# Reshaping a nanobody against a bacterial DNA replication protein

Our target was a bacterial DNA replication protein, or possibly one domain of it. The site in question spanned helices and loops, mixing hydrophobic side chains with acidic and basic ones.

The target sequence: MNSPKITQIPLDLGHRTAFGRENFLVTESNSEAVAWVDKWPAWPTPVTILYGPAASGKSHLLSVWCDKTNASSISPHVVADYSRTQLERKKITPVAVDRADFLIGDIEGERGLFHLYNAVKESGATMMMTSCVPPSELDFVLPDLASRLRAAQTVRINPPDDTLLSAVLVKLFADRQLKVSTDVIRYLVPRMERSLDAAVKLVSDADKLALSEKKGITVPLVRQILMKNLG

The starting nanobody: QVQLVESGGGLVQAGGSLRLSCAASGYISSTRIFGWFRQAPGKEREGVAAMRADGSATLYADSVKGRFTISRDKGKNTVYLQMDSLKPEDTATYYCAAINYRLPPPRRRQWGQGTQVTVSS

Predicted starting complex, target first:
């Protein structure tokens, strides 16, 4: 039987910030994207768009790239101002824009992103952006930006599959020295939000509730947490 | 966007049954979870039941497990909450919800206007 190839298991997914490369789990759902990030600086083109739905881990992987490259992380809200005031510099560091899709459809946002794109290319720097959808599905106002981004390297990242989510839950419980049956994991995976952030929060909430009620981590306990988290 | 309209509420005696309906319209294929919530006067809204849109999993609050059943008629784009063995403490305004965590936060949850359920003893 074919098993997913797991290249690296994160060492610590607890409450502290664990956004380094070593803390990013590799599965079939994200392996292409992780491999692409790992190839930097040997990218054949300077601009990459990492796309995937909300909770896919795209922001986390972008943070991994920023840590590796010392990239300037630019909020979409300030891209126009950044382009206007910062692009006169002779040397541009790598640039990251999380959720660049927020800029599409707004003429000033698109102009700012277009200027940033050009400055990155002209300086020989690299750029990574995230989006919820691929560029082919974005409704651009500026044709010049559309042609650039649709020609850029795109890499997909999917939400964690059941295998990754199960493995993350097992590790998070074990890291807290909490004994949890496979029935609890099997109950959680189809019913929880499919994100690594949701797994961290769920395990933390379960730990706290179990301690306060002096109970083990059981299906009824995690059911209460799942119901609370829906709202 | 998904639009949700609840119906089927009313006054019922304790021990009785009601079936709530939630008619969904708009971009229903974007919904990943359907849920029922309720809010009694002076209390916070609480989750009652949820199901994945594809039917693969259901979730019930402990207070209603075994008495309430969430279901869906995909052909009619309708979500149901069958409520049996009703108790006075089930009295609340019941809300249908359509949830998709893949959407940006403002659109992750769409709510209906609610339908009143009153259980008398």
């Amino acid at each position: 039987m074919n098993s997913p190839k797991i290249t690296q298991i994160p060492l610590d997914l607890g409450h502290r910030t664990a956004f380094g490369r070593e803390n990013f789990l590799v599965t079939e759902s994200n392996s292409e994207a992780v491999a692409w990030v790992d190839k930097w600086p040997a990218w054949p083109t300077p601009v990459t768009i990492l796309y995937g739905p909300a909770a896919s881990g795209k922001s986390h992987l972008l943070s991994v790239w920023c840590d590796k490259t010392n990239a300037s992380s630019i909020s979409p809200h300030v891209v126009a101002d950044y382009s206007r005031t910062q692009l006169e510099r002779k040397k541009i560091t790598p640039v990251a824009v999380d959720r660049a899709d927020f800029l599409i459809g707004d003429i000033e946002g698109e102009r700012g992103l277009f200027h940033l794109y050009n400055a990155v290319k002209e300086s020989g720097a690299t750029m990574m952006m995230t989006s919820c959808v691929p560029p082919s599905e974005l409704d651009f106002v500026l044709p010049d930006l559309a042609s650039r981004l649709r020609a850029a390297q795109t890499v997909r990242i999917n939400p964690p599959d059941d295998t990754l989510l199960s493995a993350v839950l097992v590790k998070l419980f074990a890291d807290r020295q909490l004994k949890v049956s496979t029935d609890v994991i099997r109950y959680l995976v189809p019913r929880m939000e499919r994100s690594l952030d949701a797994a961290v929060k769920l395990v933390s909430d379960a730990d706290k509730l179990a301690l306060s009620e002096k109970k083990g981590i059981t299906v009824p306990l995690v059911r209460q947490i799942l119901m609370k988290n829906l709202g | 966007q998904v639009q949700l309209v609840e119906s089927g509420g009313g006054l019922v005696q304790a021990g009785g049954s009601l079936r709530l309906s939630c008619a969904a319209s708009g971009y229903i294929s974007s919904t990943r979870i359907f849920g029922w919530f309720r809010q009694a006067p002076g209390k916070e809204r609480e989750g009652v039941a949820a199901m994945r849109a594809d039917g693969s999993a259901t979730l019930y609050a402990d207070s209603v497990k075994g008495r309430f059943t969430i279901s869906r008629d995909k052909g009619k784009n309708t979500v149901y909450l069958q409520m049996d063995s009703l108790k006075p403490e089930d009295t609340a305004t019941y809300y249908c919800a359509a949830i998709n965590y893949r959407l940006p936060p403002p659109r992750r949850r769409q709510w209906g206007q609610g339908t009143q359920v009153t259980v008398s003893s």

Every structure and every change in binding came from computation, and nothing was measured at the bench. Each variant was built on the best design so far, the incumbent, and compared with it. Residues were numbered sequentially along each chain, not by an antibody scheme.

## Ile99 to Phe

For the variant with Ile99 to Phe, in the binder's CDR3, the predicted interface was worse. Neither design could be placed reliably on the target, so no contact explained the cost of the larger, aromatic side chain.

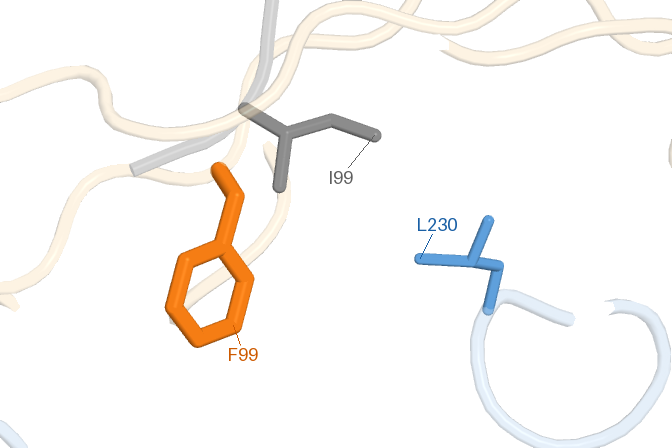
Ile99 to Phe near target Leu230, with the old side chain gray, the new one orange and the target blue. In every panel, a dashed line is a polar contact in that particular model; the description keeps to bonds found in a majority of the models.

## Leu59 to Tyr and Arg102 to Ile

With Leu59 to Tyr in CDR2 and Arg102 to Ile in CDR3, predicted binding fell. One swap added a ring and the other removed a charge, but without a trustworthy pose the cause stayed unknown.

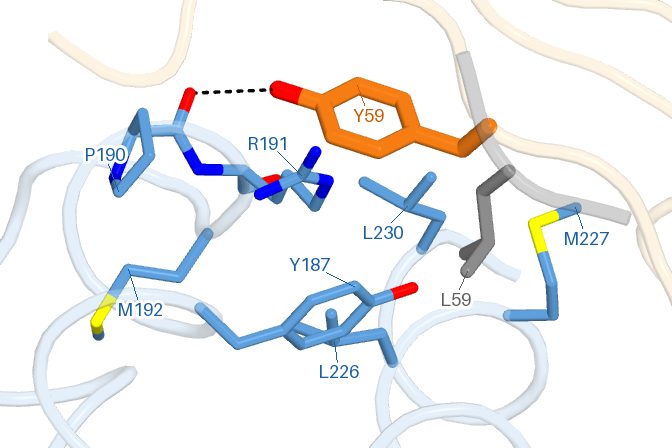
Leu59 to Tyr, with target Tyr187, Leu226, Met227 and Leu230.

## Leu59 to Val

Bearing Leu59 to Val, the nanobody was expected to bind less strongly. Valine kept this CDR2 position hydrophobic while shortening its reach, though the binding geometry was too uncertain to reveal any lost packing.

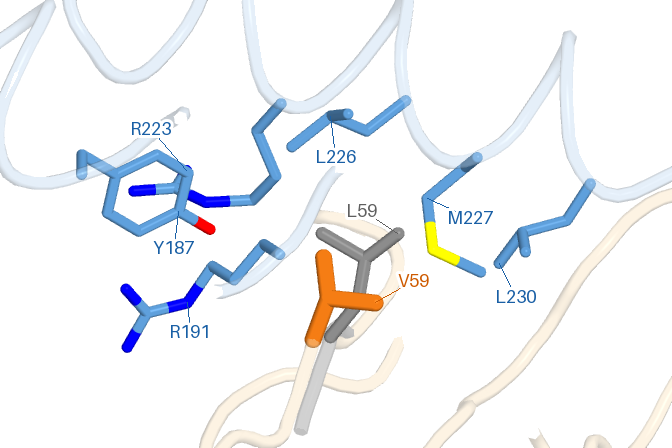
Leu59 to Val, with target Tyr187, Arg223, Leu226 and Met227.

## Arg52 to Asn and Leu103 to Phe

For the variant pairing Arg52 to Asn in CDR2 with Leu103 to Phe in CDR3, computed binding was about the same. The pose remained unsettled, and the swaps might have been neutral or might have cancelled out. Neither was kept.

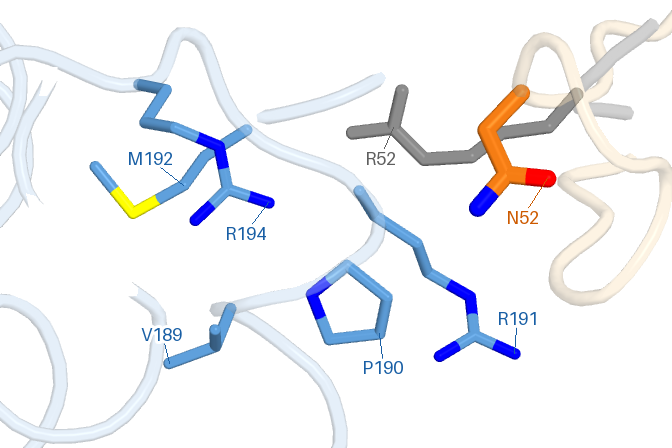
Arg52 to Asn, with target Pro190, Arg191 and Met192.

## Arg52 to Pro

With Arg52 to Pro in place, modelled binding dropped. Proline removed a charge and constrained the CDR2 backbone, but there were no dependable contacts to interpret. The starting design remained the incumbent.

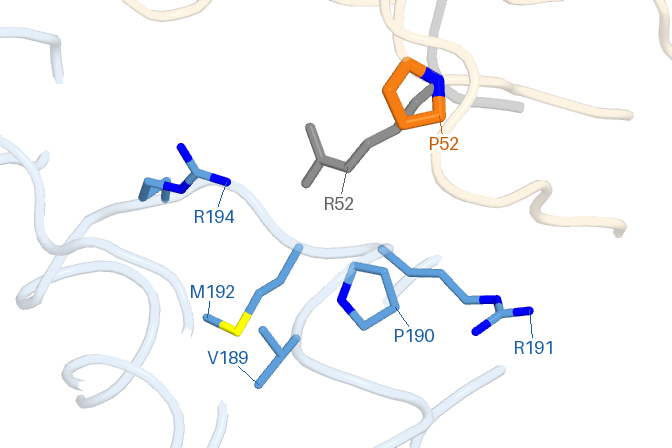
Arg52 to Pro, with target Pro190, Arg191 and Met192.

## Arg102 to Tyr

Carrying Arg102 to Tyr, the nanobody was predicted to bind more strongly, and a credible pose emerged. The new CDR3 tyrosine lay against target Pro53, Val133 and Glu193 and hydrogen-bonded to the backbone of target Arg194. A ring for packing, tipped with a hydroxyl, plausibly suited this spot better than a flexible, charged arginine. This variant became the incumbent.

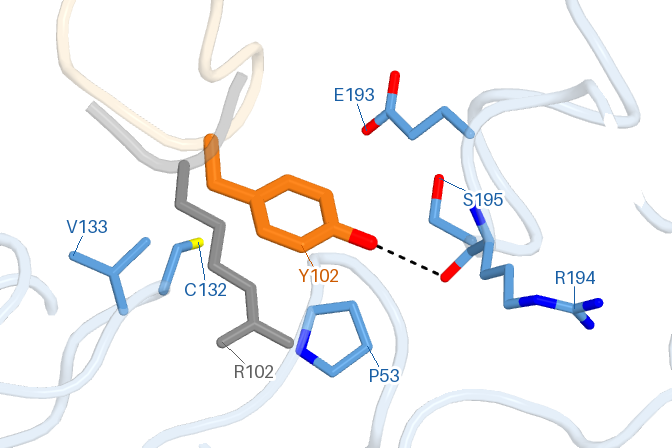
Arg102 to Tyr, with the old binder laid onto the new pose beside target Pro53, Val133, Glu193 and Arg194.

## Arg52 to Phe

For the Arg52 to Phe variant, the modelled interface was worse. In the incumbent, the arginine hydrogen-bonded to the backbone of target Pro190 and Met192, whereas phenylalanine simply rested against target Arg191. The binder's Gln1 and Tyr27 also lost contact with target Asp139.

This target loop seemed to favor a hydrogen-bond donor. That reading fitted the earlier loss with proline and the level result with asparagine, although the latter came with a second swap. Arg52 stayed.

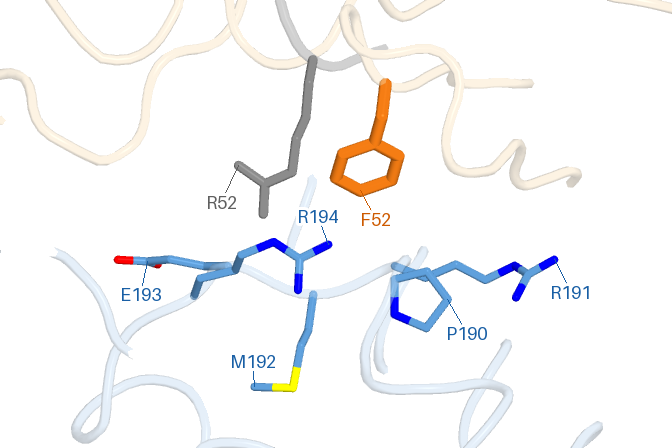
Arg52 to Phe, with the target loop from Pro190 to Arg194.

## Asn100 to Ser and Pro104 to Met

With Asn100 to Ser and Pro104 to Met in CDR3, predicted binding fell sharply. Asn100 had hydrogen-bonded to target Glu137, and Pro104 had sat against target Phe102; the variant had no reliable placement. Serine may have been too short, or losing proline may have loosened the loop. Neither swap was tested alone, and both were dropped.

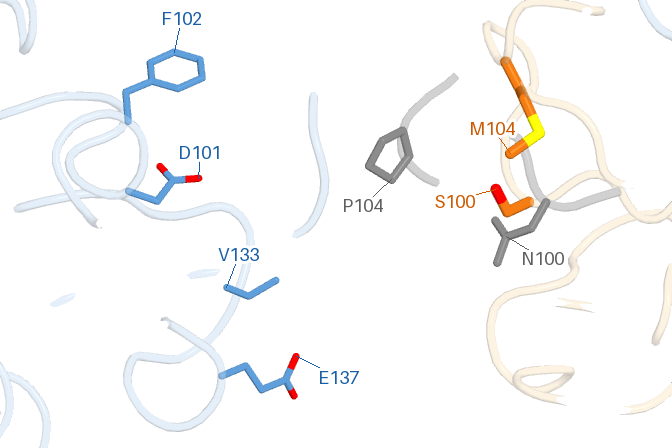
Asn100 to Ser and Pro104 to Met, with target Asp101, Phe102, Val133 and Glu137.

## Ile99 to Phe, alongside Tyr102

Bearing Ile99 to Phe, this time with Tyr102 present, the nanobody was again expected to bind less strongly. Isoleucine had packed against target Leu230, and with phenylalanine the pose became uncertain. The ring was perhaps too bulky there, and the incumbent stood.

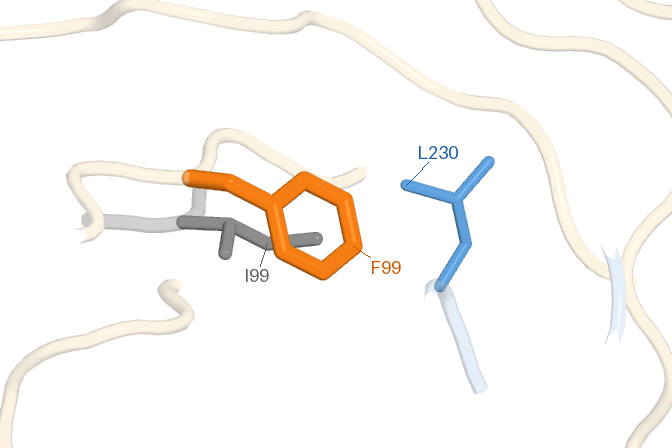
Ile99 to Phe, beside target Leu230.

## Arg107 to Lys

For the Arg107 to Lys variant, computed binding improved. This CDR3 arginine had hydrogen-bonded to the backbone of target Ile104, while lysine instead leaned on target Gly105. Elsewhere, binder Gln1 stopped packing against target Asp139. These contacts did not readily explain the gain, though a slimmer side chain with the same charge may have fitted more easily. Lys107 joined Tyr102 in the incumbent.

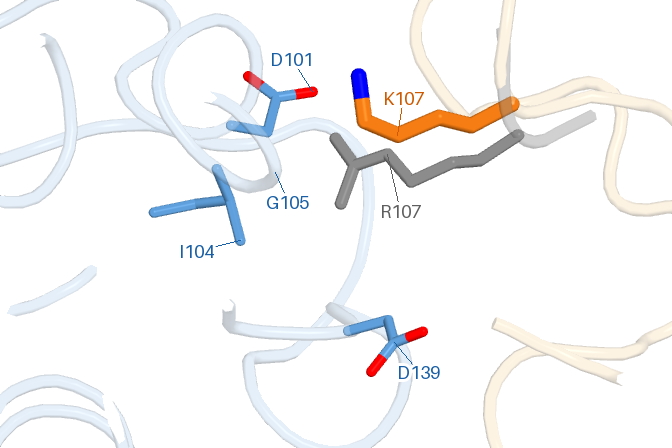
Arg107 to Lys, with target Asp101, Ile104, Gly105 and Asp139.

## Ala57 to Gly

With Ala57 to Gly in CDR2, modelled binding fell steeply. Alanine's methyl group had touched target Pro190, and without it the nanobody had no well-defined pose. Lost packing, a more flexible backbone, or both could have been responsible. Ala57 was retained.

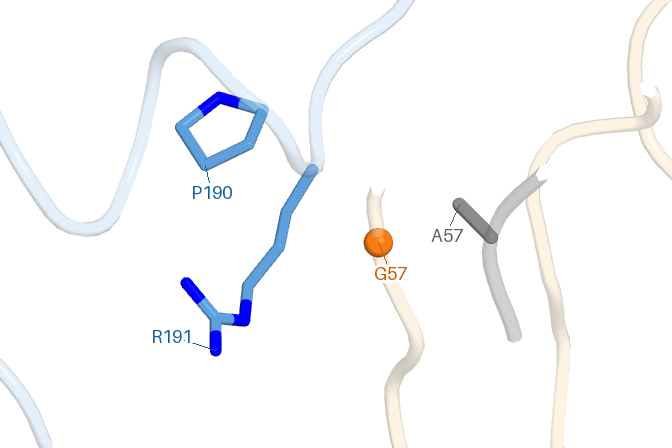
Ala57 to Gly, beside target Pro190 and Arg191.

## Ser29 to Leu and Tyr101 to Leu

Carrying Ser29 to Leu in CDR1 and Tyr101 to Leu in CDR3, the nanobody was predicted to bind far more strongly. Ser29 had hydrogen-bonded to the backbone of target Ser136, whereas Leu29 only grazed that residue and Glu137. Tyr101 had packed against target Asn229 and Leu230 and hydrogen-bonded to their backbone; Leu101 merely brushed those residues and Glu193.

Elsewhere, binder Lys107 gained a hydrogen bond to the backbone of target Ile104, while binder Ala50 and Leu59 lost their packing on target Leu230. The contacts offered no clear account of so large a gain. Perhaps the loops settled more comfortably, but neither swap could be credited alone. Both entered the incumbent.

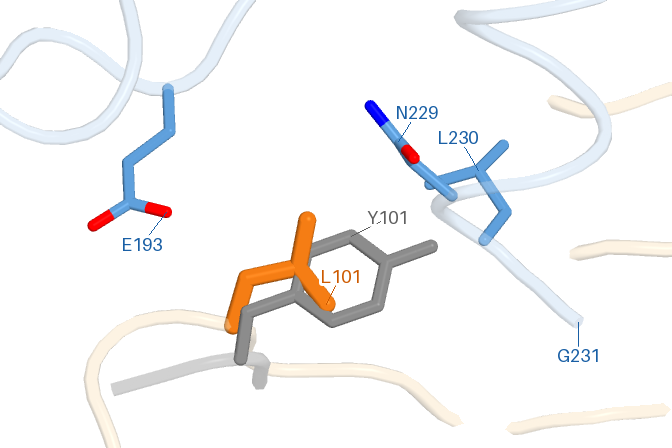
Tyr101 to Leu, with target Glu193, Asn229, Leu230 and Gly231.

## Ile99 to Tyr and Tyr102 to Leu

For the variant combining Ile99 to Tyr with Tyr102 to Leu, the predicted interface was far worse. Ile99 had met target Leu230, and Tyr102 had engaged target Pro53, Val133, Glu193 and Arg194, but now no convincing pose remained. Earlier variants made both the added ring at 99 and the lost ring at 102 plausible causes. Neither swap was kept.

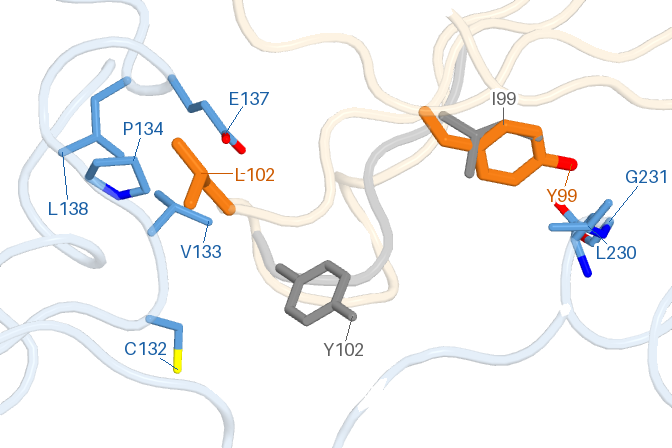
Ile99 to Tyr and Tyr102 to Leu, laid onto the earlier design's pose, with target Val133, Glu137 and Leu230.

## Ile99 to Val and Lys107 to Met

With Ile99 to Val and Lys107 to Met in place, computed binding dropped greatly. The shorter valine hardly reached target Leu230, where isoleucine had packed. Methionine gave up lysine's charge and its hydrogen bond to the backbone of target Ile104, only skimming that residue and Asp101. Either loss could have mattered, and the incumbent was unchanged.

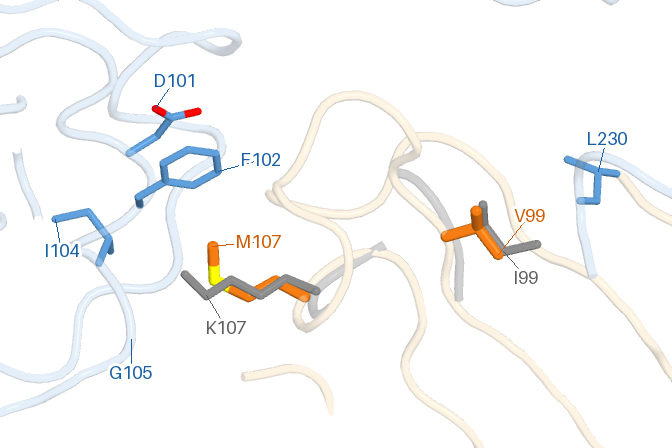
Ile99 to Val and Lys107 to Met, with target Asp101, Ile104 and Leu230.

## Ser29 to Leu, Tyr101 to Leu, Arg102 to Tyr and Arg107 to Lys

The best design carried these four swaps. It had a confidently modelled interface and was predicted to bind far better than the start.

Its sequence: QVQLVESGGGLVQAGGSLRLSCAASGYILSTRIFGWFRQAPGKEREGVAAMRADGSATLYADSVKGRFTISRDKGKNTVYLQMDSLKPEDTATYYCAAINLYLPPPKRRQWGQGTQVTVSS

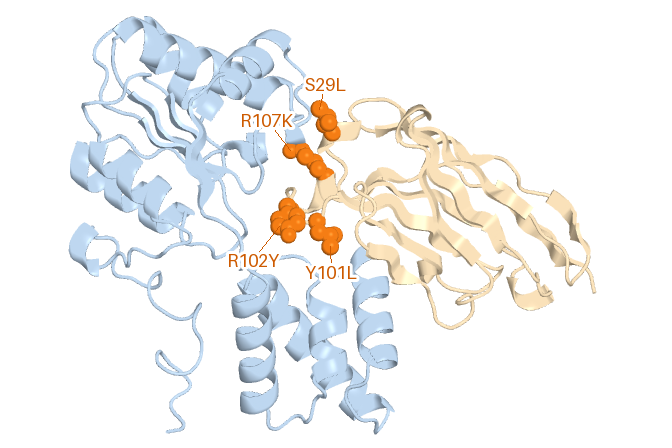
The final complex, with the target pale blue, the binder pale orange and the changed side chains as orange spheres.

So what did this target want? In the binder's CDR3, the predictions favored tyrosine at 102 for packing and a backbone hydrogen bond, isoleucine at 99 against target Leu230, and lysine over arginine at 107. In CDR2, they favored a donor such as Arg52 and the small methyl of Ala57, both facing the target loop around Pro190. Leucines at 29 and 101 were favored as a pair, as was keeping Asn100 and Pro104.

Around that core, binder Leu59 packed against target Tyr187, Leu226 and Met227. The final model also placed binder Tyr27 against target Ser136 through Asp139, and formed salt bridges from binder Arg32 and Asp62 to target Glu137 and Arg223, respectively, though those three positions were never varied.

The predictions argued against aromatic rings at 99, proline or phenylalanine at 52, glycine at 57 and valine at 59. Aliphatic residues at 102, tyrosine at 59, valine at 99 and methionine at 107 also looked unfavorable, but each was seen only alongside another swap.